User: The target is a DJ-1/PfpI domain-containing protein from Oomycota, possibly a single domain: MSTVEGEPRAVMIPIADGTEEIEAIAVADVLTRGGMKVTLASVGRKLQNIVTMSQGTKVQGDIAIETCEDLSFDLIMCPGGPGAQQLHDCAELITMLQKQKRQGRYYGGICAAPAVVLLPHGLLDAGPVTTHPYESKMTGVDYRSNERVAVNGMCVTSQGPGTAIEMGLKLVELLCSPEKAKSVAQAMVV
The starting nanobody is: EVQLVESGGGLVQPGGSLTLSCAASGFTLSSKSVAWYRQAPGKKRELVAGIYSVDFTQYMDSVKGRFTISRDNAKNSVYLQMNSLRAEDTAVYYCATYGRGALFLVEDDAELWGQGTLVTVSS

Backbone model:
Amino acid sequence: MSTVEGEPRAVMIPIADGTEEIEAIAVADVLTRGGMKVTLASVGRKLQNIVTMSQGTKVQGDIAIETCEDLSFDLIMCPGGPGAQQLHDCAELITMLQKQKRQGRYYGGICAAPAVVLLPHGLLDAGPVTTHPYESKMTGVDYRSNERVAVNGMCVTSQGPGTAIEMGLKLVELLCSPEKAKSVAQAMVV
Amino acid sequence: EVQLVESGGGLVQPGGSLTLSCAASGFTLSSKSVAWYRQAPGKKRELVAGIYSVDFTQYMDSVKGRFTISRDNAKNSVYLQMNSLRAEDTAVYYCATYGRGALFLVEDDAELWGQGTLVTVSS
């Protein structure tokens, strides 16, 4: 279902202690430039929704994941980093991702997240998937070790912090248009 | 001259506990991520637990709830508290250090390894 005219597409990016900063923030930044409304949802019941990310950056989420269960998103994108395990362990997030898949809405992951979060919870179908090279032992999927961004229907995956902007631009293309993605890329000097 | 030295290994009965210590000399451990690996006879070395430079922790599935990794910056050391020990925990335990920016505590990326300390769990 397309968005109601005049309302931006809604995106949720879960963040936790140990989340990779570039993956969360660059994708959020690119999607915002694409005209989407991005919500950073804290995982781990953090005081004031403040997480300490993988390189020590403290980021305050907009909302706690526990309060997101009744919200609908056009995209849920899981960043990687060592914090991917906390996303894997978050029942609220996994329920929302499984609902996303059942309802044919976009979801995905980058870096460790395809292997750590998506695969173990049955969120990867047969078809093109990529993940960080250190997570290359992907079973039951069409693993694309040389694809920086892979698209399998509504599931979009990417390799790591160095591919985050490319992933964001692909998501703008898919959720908005190729023309919008090109415009955003030009403005970012990509 | 930099060193990383494990201690605290020994013989223990099933259900028992041990605390392993990983002490650094010649450099500051607080700026490093640290992993505990173990190697049982005839097996490949495997990651047991890790503590990142920003102090969040990870564990292999079989030790979750039984093992706890911690850091003591005043003693320039990292510890592995091992409770409810089982025969399959028998191995030589090694600590390894990684740079501050490490996102993965993989064997090939370790900057420095200790000599290992033997843990034997036997009735």
Where do they meet?

Model: The structures here are computed, so every effect on binding is a prediction, not a measurement. The binder's CDR2 lies against target G18 and P82. Its CDR3 meets target E20, Q55 and P82, and reaches a patch formed by C111, A112, H132, Y134 and E135.

User: What does G101N do to the binder?

Model: G101, in CDR3, forms a backbone hydrogen bond to target Q55. The variant ranks far worse, with no reliable placement on the target. The loop may need glycine's small size or flexibility to approach Q55.

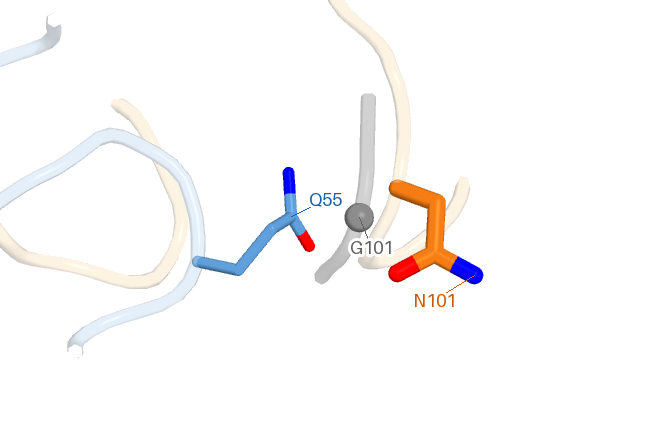
G101N beside target Q55, with the old residue in gray, the new in orange and the target's in blue. The close-ups each come from a single predicted structure, whose polar contacts are dashed; the description keeps to bonds found in a majority of the models.

User: And F104L+D109G?

Model: Both are in CDR3. F104 rests against target C111, A112, H132, Y134 and E135, while D109 touches and hydrogen-bonds to Y134. This pair ranks far worse, and no clear binding arrangement emerges. Shrinking both side chains probably removes support around Y134, though their shares can't be separated.

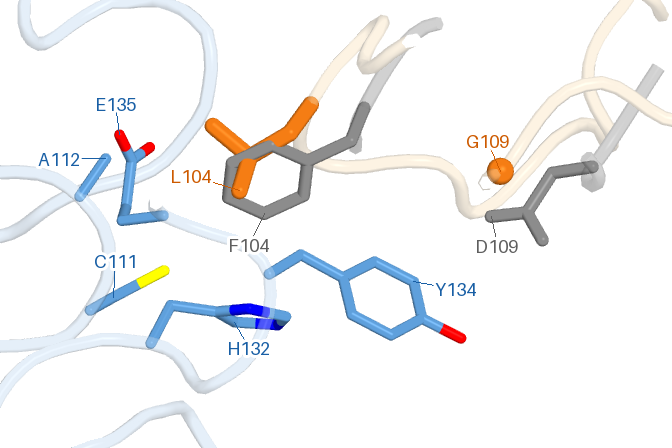
F104L+D109G near target C111, A112, H132, Y134 and E135.

User: How about G101Q+F104K?

Model: These replace the glycine at target Q55 and the ring beside target H132 and Y134. The result ranks far worse than the start, without a dependable pose. Glutamine may crowd the loop, and lysine puts a flexible, charged chain where a flat ring sits.

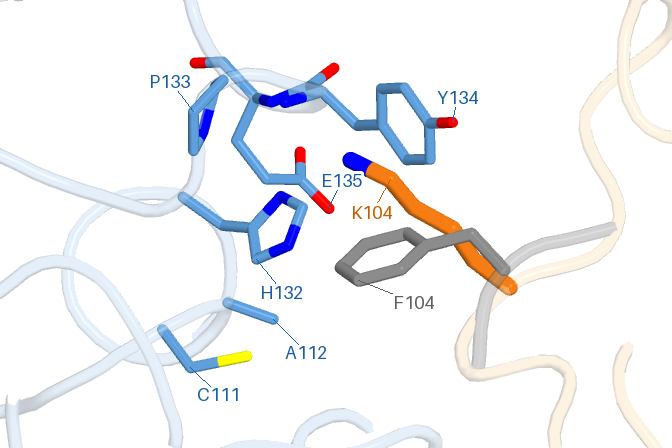
F104K overlaid on the parent's pose, near target C111, H132, Y134 and E135.

User: What happens with F104Y?

Model: It adds a hydroxyl to the ring spanning target C111, A112, H132, Y134 and E135. The variant ranks better and becomes the parent sequence. Y104 gives up C111 and A112, keeps the other contacts and hydrogen-bonds to E135, while binder L103 gains target P161. Tyrosine likely helps by preserving ring packing while offering the carboxylate a hydrogen-bond donor.

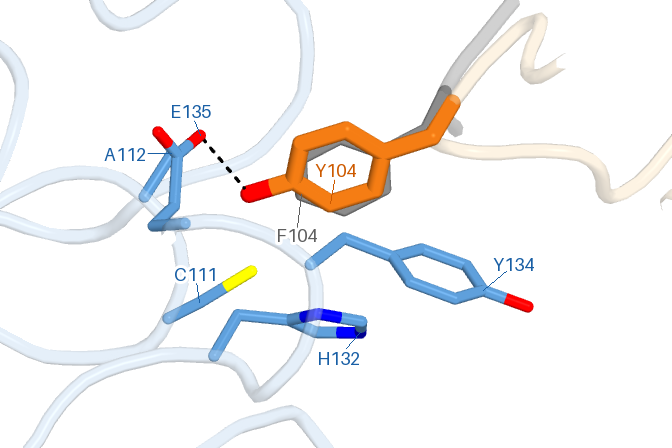
F104Y among target C111, A112, H132, Y134 and E135.

User: From there, what about L103S+Y104F?

Model: L103, in CDR3, contacts target E20, P82 and P161, and Y104 bonds to target E135. Together the substitutions rank far worse, leaving the placement uncertain. Phenylalanine at 104 supports a pose in the starting design, so suspicion falls on losing leucine's nonpolar bulk, on top of the missing hydroxyl.

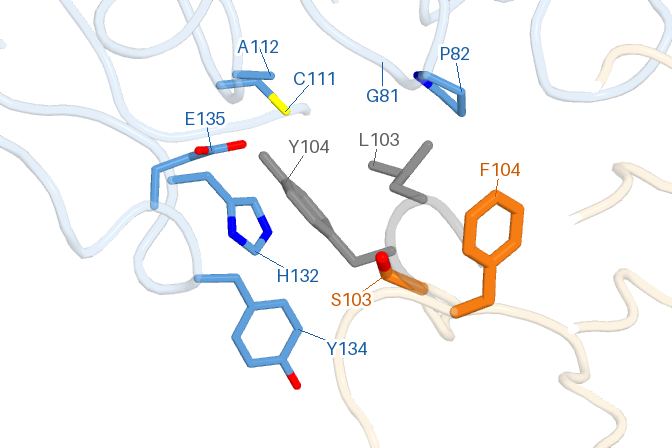
L103S+Y104F overlaid on the parent's pose, near target P82, H132, Y134 and E135.

User: And F56L+D109L?

Model: In the current parent, F56 of CDR2 lies against target P82, G83 and Q86, and D109 hydrogen-bonds to target Y134. This variant ranks better, so both substitutions carry forward. L56 keeps only P82, L109 touches Y134 without the hydrogen bond, and binder L103 loses target P161. The contacts don't explain the gain, and neither substitution can be credited alone.

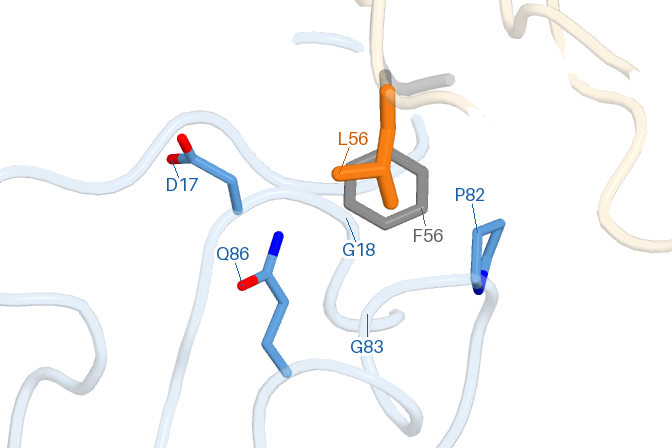
F56L near target D17, G18, P82, G83 and Q86.

User: What does L103F do?

Model: L103 sits against target E20 and P82. With phenylalanine, the design ranks worse. The ring keeps P82 but trades E20 for target G81 and A112, suggesting that branched leucine fits this spot better than a larger, flat side chain.

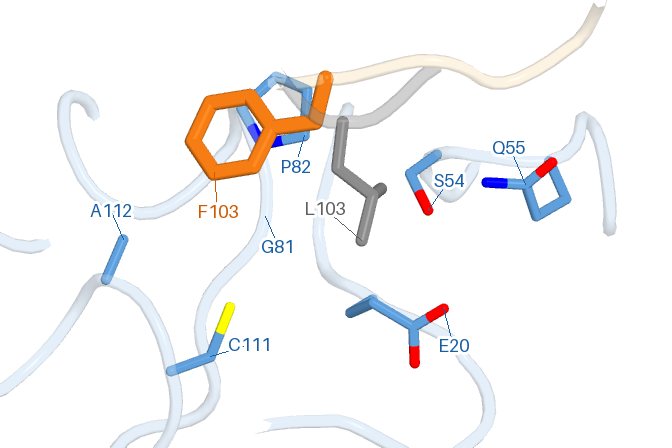
L103F near target E20, G81, P82 and A112.

User: How does L103K+Y104L fare?

Model: It changes the leucine on target E20 and P82 and the tyrosine on target H132, Y134 and E135. It ranks far worse, and the modeled complex is unreliable. Lysine could in principle pair with E20, but burying its charge may be costly, and leucine at 104 cannot supply the hydrogen bond to E135.

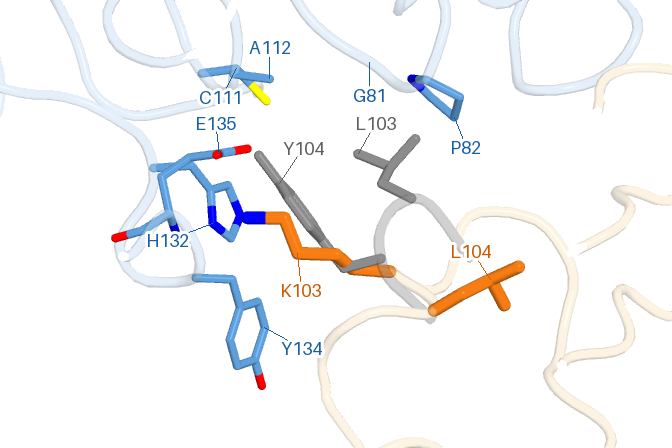
L103K+Y104L overlaid on the parent's pose, near target P82, H132, Y134 and E135.

User: What about L56S+Y104N?

Model: L56 touches target P82, while Y104 covers target H132, Y134 and E135. The pair ranks far worse than the parent sequence, with no settled pose. Both replacements are small and polar, so lost packing at either patch is a plausible cause.

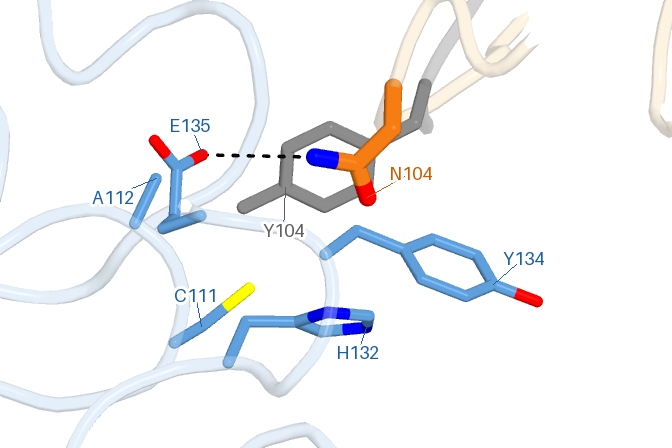
Y104N near target C111, A112, H132, Y134 and E135.

User: And L56V+D108E?

Model: L56 rests on target P82, whereas D108 in CDR3 has no consistent target contact. The combination ranks better and is the new parent sequence. V56 touches target D17 as well as P82, E108 reaches target Y134, and binder V54 gains target T52 and S54. Compact valine may let CDR2 settle closer, and glutamate's extra methylene may supply reach, but neither effect is isolated.

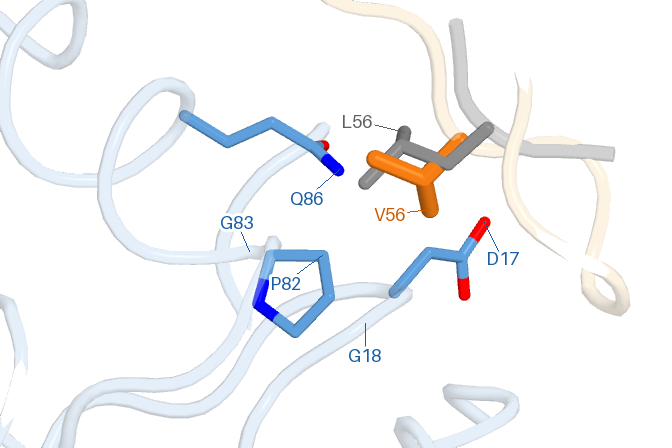
L56V near target D17, G18, P82, G83 and Q86.

User: What happens with Y104I?

Model: Y104 lies against target H132, Y134 and E135, hydrogen-bonding to the last. Isoleucine ranks worse. It still touches Y134 and E135 but loses H132 and the hydrogen bond. Binder L103 also swaps target P82 for P161, and binder V54 loses target T52. Nonpolar bulk alone apparently can't replace the ring and its hydroxyl.

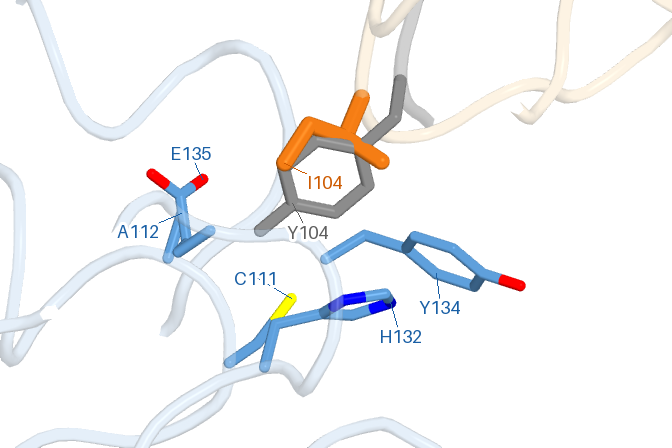
Y104I near target C111, A112, H132, Y134 and E135.

User: How about V54I+A102V?

Model: V54 in CDR2 contacts target T52 and S54, and A102 in CDR3 just grazes target P82. The variant ranks about the same, so the parent sequence stays. I54 keeps the same partners and V102 makes no consistent contact, so the added carbons seem to find nothing useful to touch.

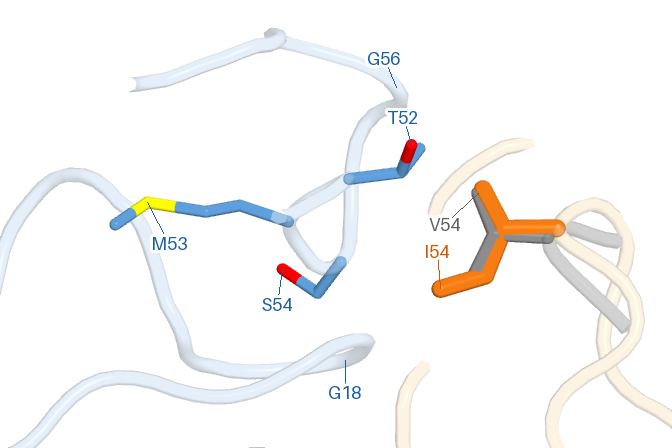
Binder V54I near target G18, T52, M53, S54 and G56.

User: And G101E+L103T?

Model: G101 provides the backbone hydrogen bond to target Q55, and L103 meets target E20 and P82. This one ranks worse. E101 only brushes Q55, which bonds to the backbone of binder R100 instead, and T103 keeps P82 but loses E20. The loop seems able to adjust here, though without fully compensating.

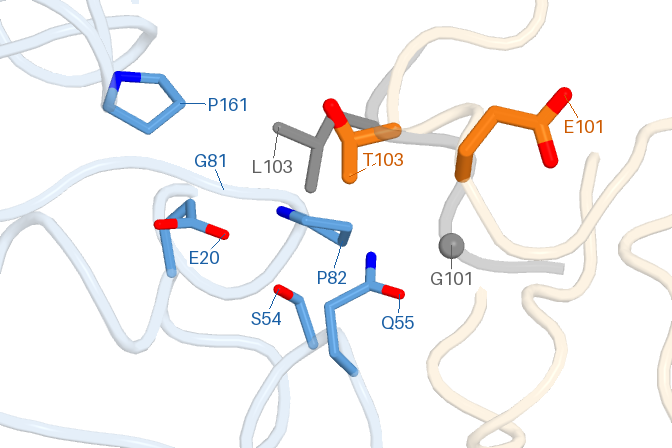
G101E+L103T near target E20, Q55, P82 and P161.

User: What does Y52N do?

Model: Binder Y52, in CDR2, leans on target P82. The variant ranks far worse, and the binder shifts. N52 hardly reaches P82, binder V54 leaves target T52 and S54 for P82, and binder V56 trades target D17 for Q85. Binder R100 gains a backbone hydrogen bond to target Q55. Aromatic rings pack well against proline, so Y52 probably holds CDR2 in position.

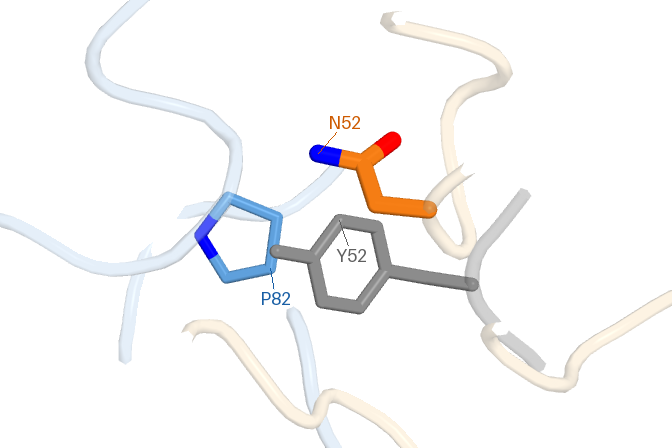
Binder Y52N beside target P82.

User: And Y52D+L103F?

Model: Both original residues touch target P82, and L103 also meets target E20. The pair ranks far worse, with no trustworthy placement. L103F alone ranks worse in an earlier parent, and aspartate, like asparagine, removes the ring at 52, so both likely contribute.

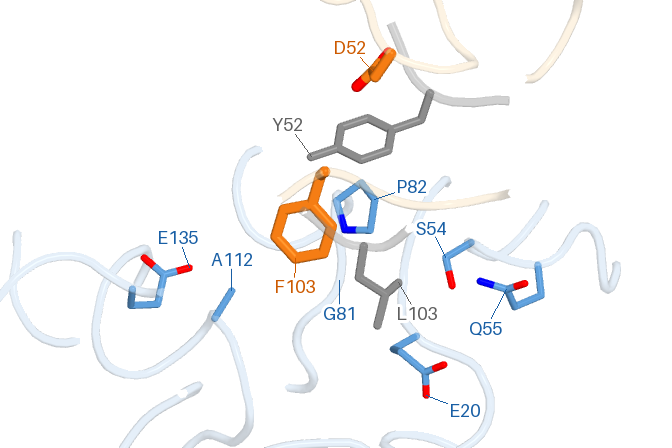
Y52D+L103F near target E20, G81, P82 and A112.

User: Which design ranks best overall?

Model: The one carrying F56V+F104Y+D108E+D109L. It ranks far better than the start and has a confidently predicted interface: EVQLVESGGGLVQPGGSLTLSCAASGFTLSSKSVAWYRQAPGKKRELVAGIYSVDVTQYMDSVKGRFTISRDNAKNSVYLQMNSLRAEDTAVYYCATYGRGALYLVEELAELWGQGTLVTVSS

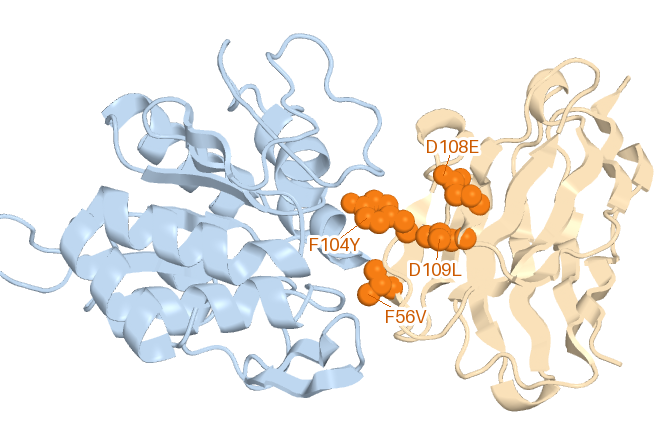
The final complex, with the target pale blue, the binder pale orange and side chains that differ from the start as orange spheres.

User: What does this target want from a binder?

Model: The predictions favor packing on two patches. Around target P82, they prefer an aromatic ring at binder 52 and leucine at 103, with valine at 56 in the best design. At target H132, Y134 and E135, they prefer tyrosine at binder 104, which both packs and hydrogen-bonds, while binder V106, E108 and L109 gather around Y134. The evidence for 56, 108 and 109 comes only from paired substitutions.

Glycine at binder 101 preserves its backbone bond to target Q55, and valine or isoleucine serves at binder 54. The predictions disfavor the larger polar residues tried at 101, small polar residues at 52, polar or aromatic replacements at 103, and losing the ring at 104.